Target, the protein with UniProt accession Q9YBD5: MEGEGLLVRKIRSGVVIDHIPPGRAFTMLKALGLLPPRGYRWRIAVVINAESSKLGRKDILKIEGYKPRQRDLEVLGIIAPGATFNVIEDYKVVEKVKLKLPEESQGVLRCPNPTCITRKEREKAVSKMVLVSQDPPAYRCVYCGTTVMGDEIHDLISP

Starting nanobody binder, numbered sequentially along its chain: EVQLVESGGGVVQPGGSLRLSCAASGFWFSMDAMSWVRQAPGKGPEWVSSIWSNSGRTYYADSVKGRFTISRDNSKNTLYLQMNSLRPEDTALYYCAKDLFSWEYHDWSSQGTLVTVSS

Folding the sequences together gives this model.
Amino acid sequence: MEGEGLLVRKIRSGVVIDHIPPGRAFTMLKALGLLPPRGYRWRIAVVINAESSKLGRKDILKIEGYKPRQRDLEVLGIIAPGATFNVIEDYKVVEKVKLKLPEESQGVLRCPNPTCITRKEREKAVSKMVLVSQDPPAYRCVYCGTTVMGDEIHDLISP
Amino acid sequence: EVQLVESGGGVVQPGGSLRLSCAASGFWFSMDAMSWVRQAPGKGPEWVSSIWSNSGRTYYADSVKGRFTISRDNSKNTLYLQMNSLRPEDTALYYCAKDLFSWEYHDWSSQGTLVTVSS
């Protein structure tokens, strides 16, 4: 499958995310704040529904010049656990990370309960969501006990 | 730019029904949760209902449970609120909001749609 690697043109520096479950590439861009207008500054390539020996089908996301922040791995792990996050420098992979569901999320996943203490700006309490199931993925708020699972978790990612 | 345009308000008798619509543009409507918020005269904003982006799971304020139904049509970029068994205390200016988190803060530039429930 070496021809498949050539279809994802090498970049000098930035990020390539491979083995994304089909249909989640744009969810990632939204969650990273990379959709227009804020994402207009980045050269982004998106491959939708490519063949994958690993998944059958996959999305691929390439972001030239993007320097990943620590919370980016957490956000992306929530959206596509099992995908491969590659950091590219000088046309070479310098770091490869398999994305995973974080055990805890502070400030990244917000509690959906509108009466939760973390939803009151005056209290300045930071959301804390803990992983309670891997499959299906599920998180529970430590303050009010509200639990969210599956694709609904993606709506909780703080902008 | 994000645009949200509400419609469907009006004057209705107690016990009546109205269906509000919110036409959305300028963002990926199908990828965002949506909410309805209302503001009665002289009062602050009150969260009414929310709907998730994928599942369509819905949440309601206690004051409207069983009477109001939130829904969405992603093919038309439109959010709806079906309001049944209306009461005078439902009288308010109704707004739609982008996301689950806007119950105290309003970052949209909509006019709202006025619902008046009176004899």

All structures and binding effects here are computed predictions, not experimental measurements.

## Variant 1: R57N

Problem: Binder R57 packs against target E152 and forms a salt bridge with it. What is the predicted effect of R57N on binding?

Solution: Neutral, so the start remains the working design. N57 still lies against target E152, and both it and binder Y59 hydrogen-bond to that residue, perhaps offsetting the lost salt bridge.

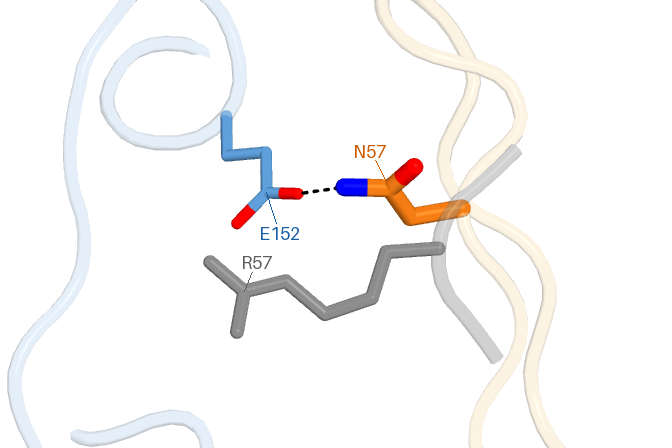
R57N beside target E152, with the old side chain gray, the new one orange and the target blue. Only one of the repeated predictions is pictured each time, with dashes for its possible hydrogen bonds; some don't hold up in repeat predictions, and the text doesn't count them.

## Variant 2: W103Q

Problem: Binder W103 rests on P114 in a target loop. Is W103Q expected to keep, gain or lose binding?

Solution: It is likely to lose binding, so W103 stays. Q103 cannot be placed reliably, but glutamine probably covers proline less well than a broad aromatic ring does.

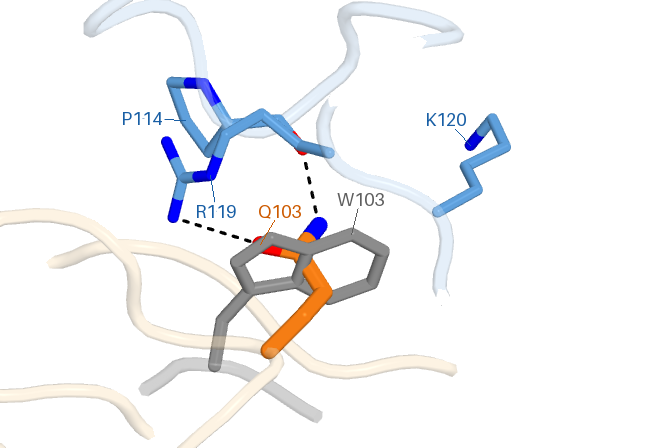
W103Q with target P114, R119 and K120.

## Variant 3: W52F

Problem: Binder W52 touches the target's loop residue P112 and helical residues E152, D155 and L156. Is any binding penalty predicted for W52F?

Solution: None; it is a large predicted bonus, and W52F enters the working design. F52 keeps the same partners, while binder Y59 now reaches target P112. The smaller ring may fit more comfortably between loop and helix.

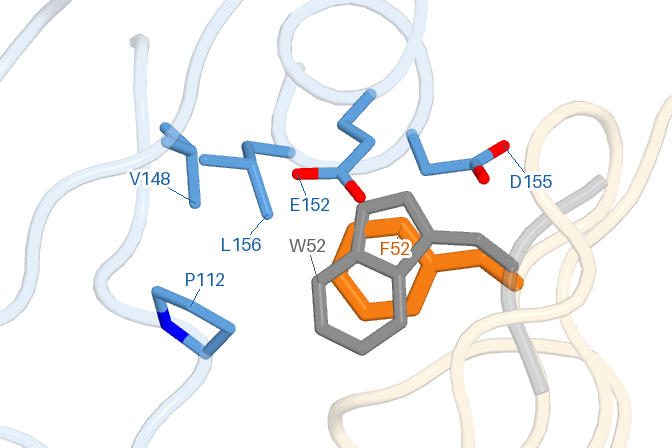
W52F with target P112, V148, E152, D155 and L156.

## Variant 4: F101Y

Problem: Binder F101 lies against target R110, R119 and L156. With F101Y swapped in, does the modelled binder hold on any differently?

Solution: Yes, its predicted hold weakens, so F101 stays. Y101 keeps both arginine contacts, touches target C111 and hydrogen-bonds to the R110 backbone, but leaves L156. Accommodating the hydroxyl may cost a more valuable hydrophobic contact.

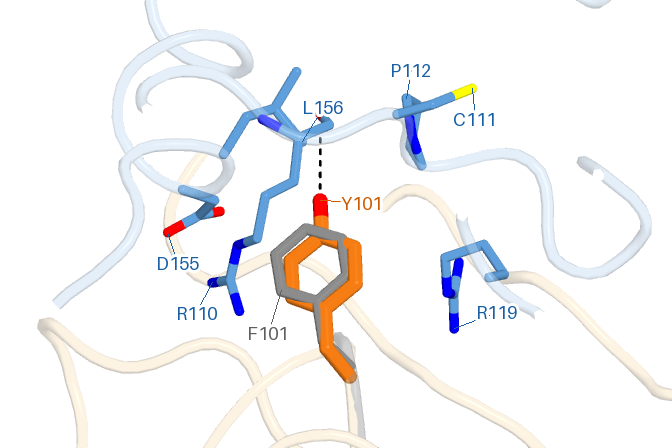
F101Y with target R110, C111, R119 and L156.

## Variant 5: R57Y/L100W

Problem: Binder R57 forms a salt bridge with target E152. Binder L100 touches target D155, and its backbone hydrogen-bonds to target R119. How is R57Y/L100W predicted to fare against the working design?

Solution: It fares far worse, and neither edit is kept. Neither new side chain has a dependable modelled position. Crowding by the large rings is plausible, but the two effects cannot be separated.

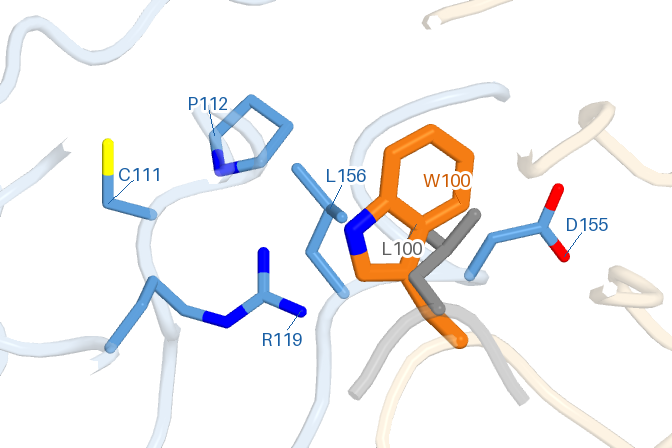
L100W with target C111, P112, R119, D155 and L156.

## Variant 6: R57D/L100I

Problem: Binder R57 still pairs with target E152, and binder L100 meets target D155 and R119. What is the computed effect of R57D/L100I on binding?

Solution: Strongly negative, so both edits are dropped. Where the new residues sit is uncertain. Aspartate might repel target E152, and isoleucine's branch near the backbone might fit poorly; either or both could be responsible.

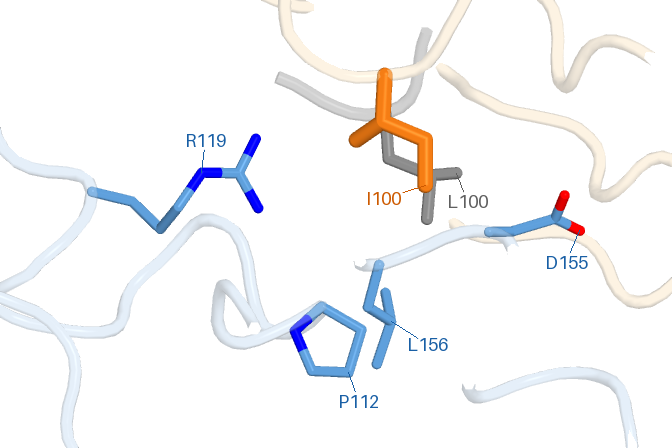
L100I with target P112, R119, D155 and L156.

## Variant 7: L100F/Y105H

Problem: Binder L100 contacts target D155 and R119, while binder Y105 has no consistent target partner. Should we expect L100F/Y105H to keep, gain or lose binding?

Solution: It is likely to gain binding, and both edits are carried forward. F100 retains the backbone hydrogen bond to target R119 and settles against P112 and L156, while H105 makes no lasting contact. Better hydrophobic packing is a plausible reason, though neither edit is tested alone.

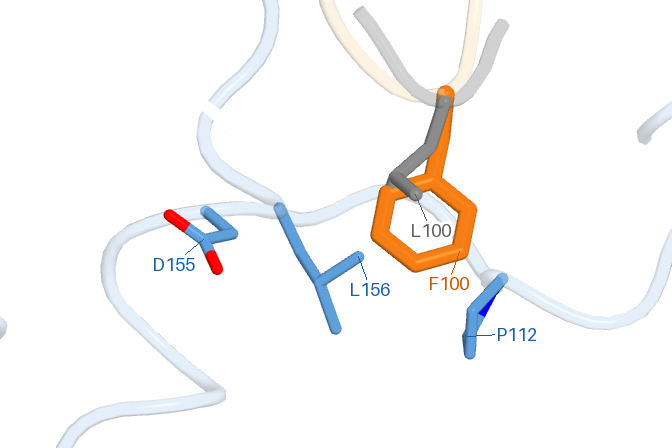
L100F with target P112, D155 and L156.

## Variant 8: Y59F

Problem: Binder Y59 leans on target P112. Does Y59F carry any predicted binding penalty?

Solution: None, and no bonus either, so Y59 stays. F59 touches target P112 and T146. The tyrosine hydroxyl appears dispensable, and the added contact brings no evident benefit.

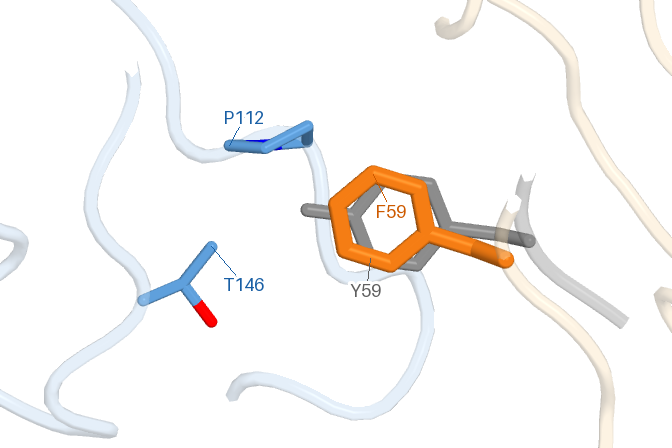
Y59F with target P112 and T146.

## Variant 9: Y59I

Problem: Y59I replaces the binder ring resting on target P112 with a branched aliphatic chain. Is the binder expected to hold on any differently?

Solution: Not really, and the working design is unchanged. I59 only grazes target P112, while binder N54 gains a hydrogen bond to the backbone of target D151. Small gains and losses may cancel.

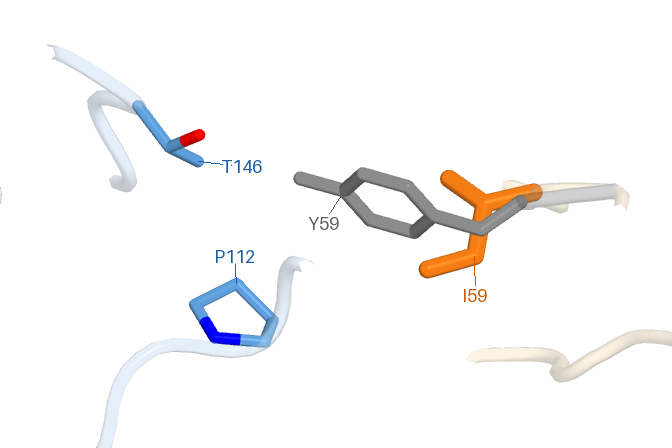
Y59I with target P112 and T146.

## Variant 10: F101E

Problem: Binder F101 packs against target R110, R119 and L156. How does F101E fare in the predictions, compared with the working design?

Solution: It fares far worse and is set aside. E101 touches both arginines and forms a salt bridge with target R119, but loses L156. Binder F100 loses its backbone hydrogen bond to R119, and binder E104 its salt bridges to both arginines. The new charge pair apparently cannot replace the ring and the network around it.

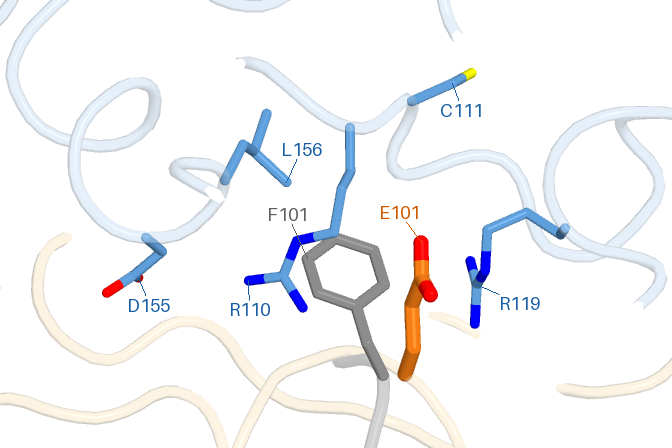
F101E with target R110, C111, R119, D155 and L156.

## Variant 11: Y59M

Problem: Binder Y59 sits against target P112. What is the modelled effect of Y59M on binding?

Solution: Positive, and Y59M joins the working design. M59 also touches target P112, while binder F52 loses contact with target L156, so the contacts do not explain the gain. A flexible, unbranched chain may simply conform better to the proline.

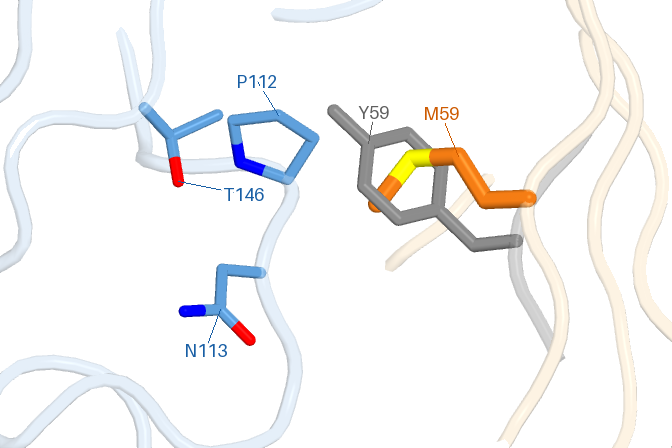
Y59M with target P112, N113 and T146.

## Variant 12: M59W

Problem: Binder M59 contacts target P112. Is M59W predicted to keep, gain or lose binding?

Solution: A loss is likely, so M59 stays. W59 spreads across target P112, N113 and T146, but binder E104 ends up near the like-charged target E121, and binder N54 stops packing against target D151. The bulky ring may shift the binder unfavorably despite touching more surface.

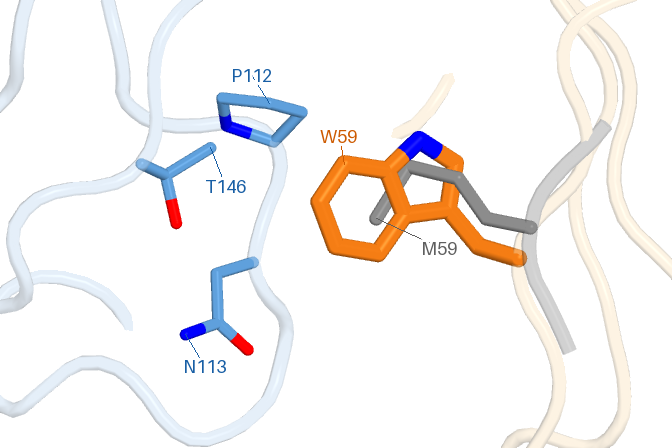
M59W with target P112, N113 and T146.

## Variant 13: F52H

Problem: Binder F52 now rests against target E152 and D155. Is any binding penalty expected from F52H?

Solution: Yes, a penalty is predicted, and F52 is retained. H52 touches target E152 and hydrogen-bonds to D155, but binder S55 loses its hydrogen bond and packing with E152. Since phenylalanine outranks both tryptophan and histidine, this spot seems to prefer a compact, nonpolar ring.

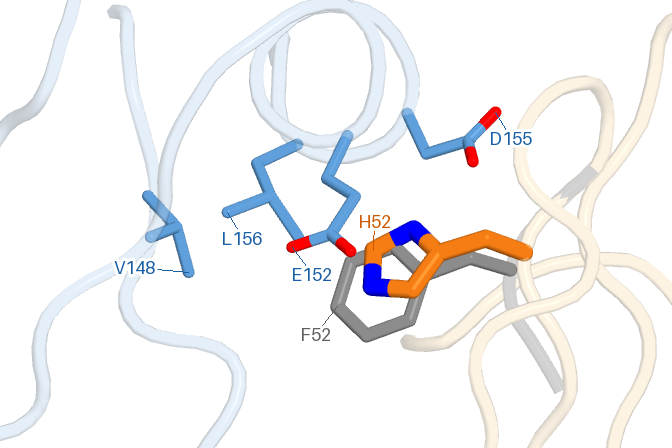
F52H with target V148, E152, D155 and L156.

## Variant 14: S53H/E104Y

Problem: Binder S53 hydrogen-bonds to target D155 through backbone and side chain, and binder E104 forms salt bridges with target R110 and R119. How is S53H/E104Y expected to fare against the working design?

Solution: It fares far worse, and neither edit is adopted. H53 keeps the bonds to target D155, while Y104 gives up the arginines to touch and hydrogen-bond with target E121. Binder W28 and M31 also lose packing. The missing salt bridges are a likely cost, although the larger histidine could contribute.

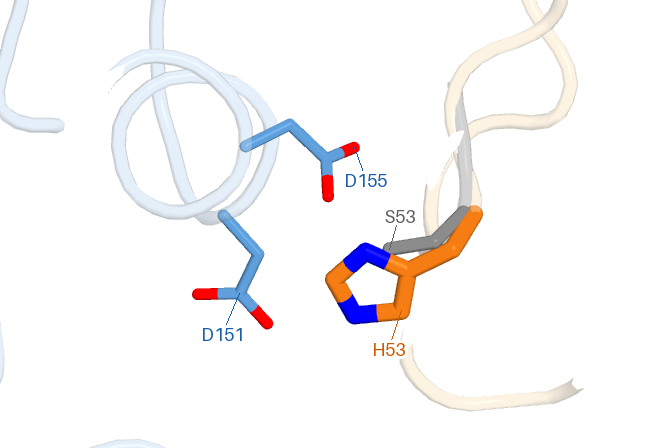
S53H with target D151 and D155.

## What this target wants

The best design overall, W52F/Y59M/L100F/Y105H, is predicted to bind far better than the start.

Final sequence: EVQLVESGGGVVQPGGSLRLSCAASGFWFSMDAMSWVRQAPGKGPEWVSSIFSNSGRTMYADSVKGRFTISRDNSKNTLYLQMNSLRPEDTALYYCAKDFFSWEHHDWSSQGTLVTVSS

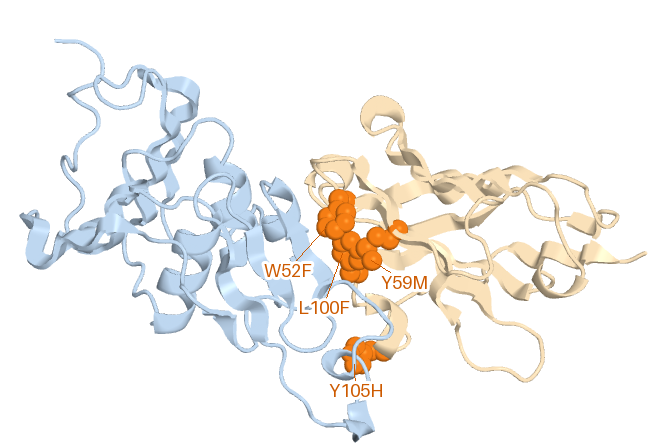
The final complex, with the target pale blue, the binder pale orange and side chains that differ from the start as orange spheres.

The predictions favor well-fitted nonpolar side chains around the target's P112 loop and the helix bearing E152, D155 and L156: phenylalanine at binder positions 52 and 101, methionine at 59, and phenylalanine at 100, which is tested only alongside H105. They also favor keeping binder W103, although it has no steady contact in the final complex.

Around this core, binder D32, R57 and E104 supply opposite charges to target K30, E152 and the R110 and R119 pair, respectively. The small polar binder residues S53, N54 and S55 hydrogen-bond to the acidic helix, while binder W28, M31 and W47 cover target L35, F26 and P114.

The predictions disfavor tryptophan at binder positions 52 and 59, more polar replacements for F52 and F101, and the paired edits that remove R57 or E104, though asparagine is tolerated at 57. An added hydrogen bond or salt bridge is best avoided when it costs existing packing and neighboring bonds.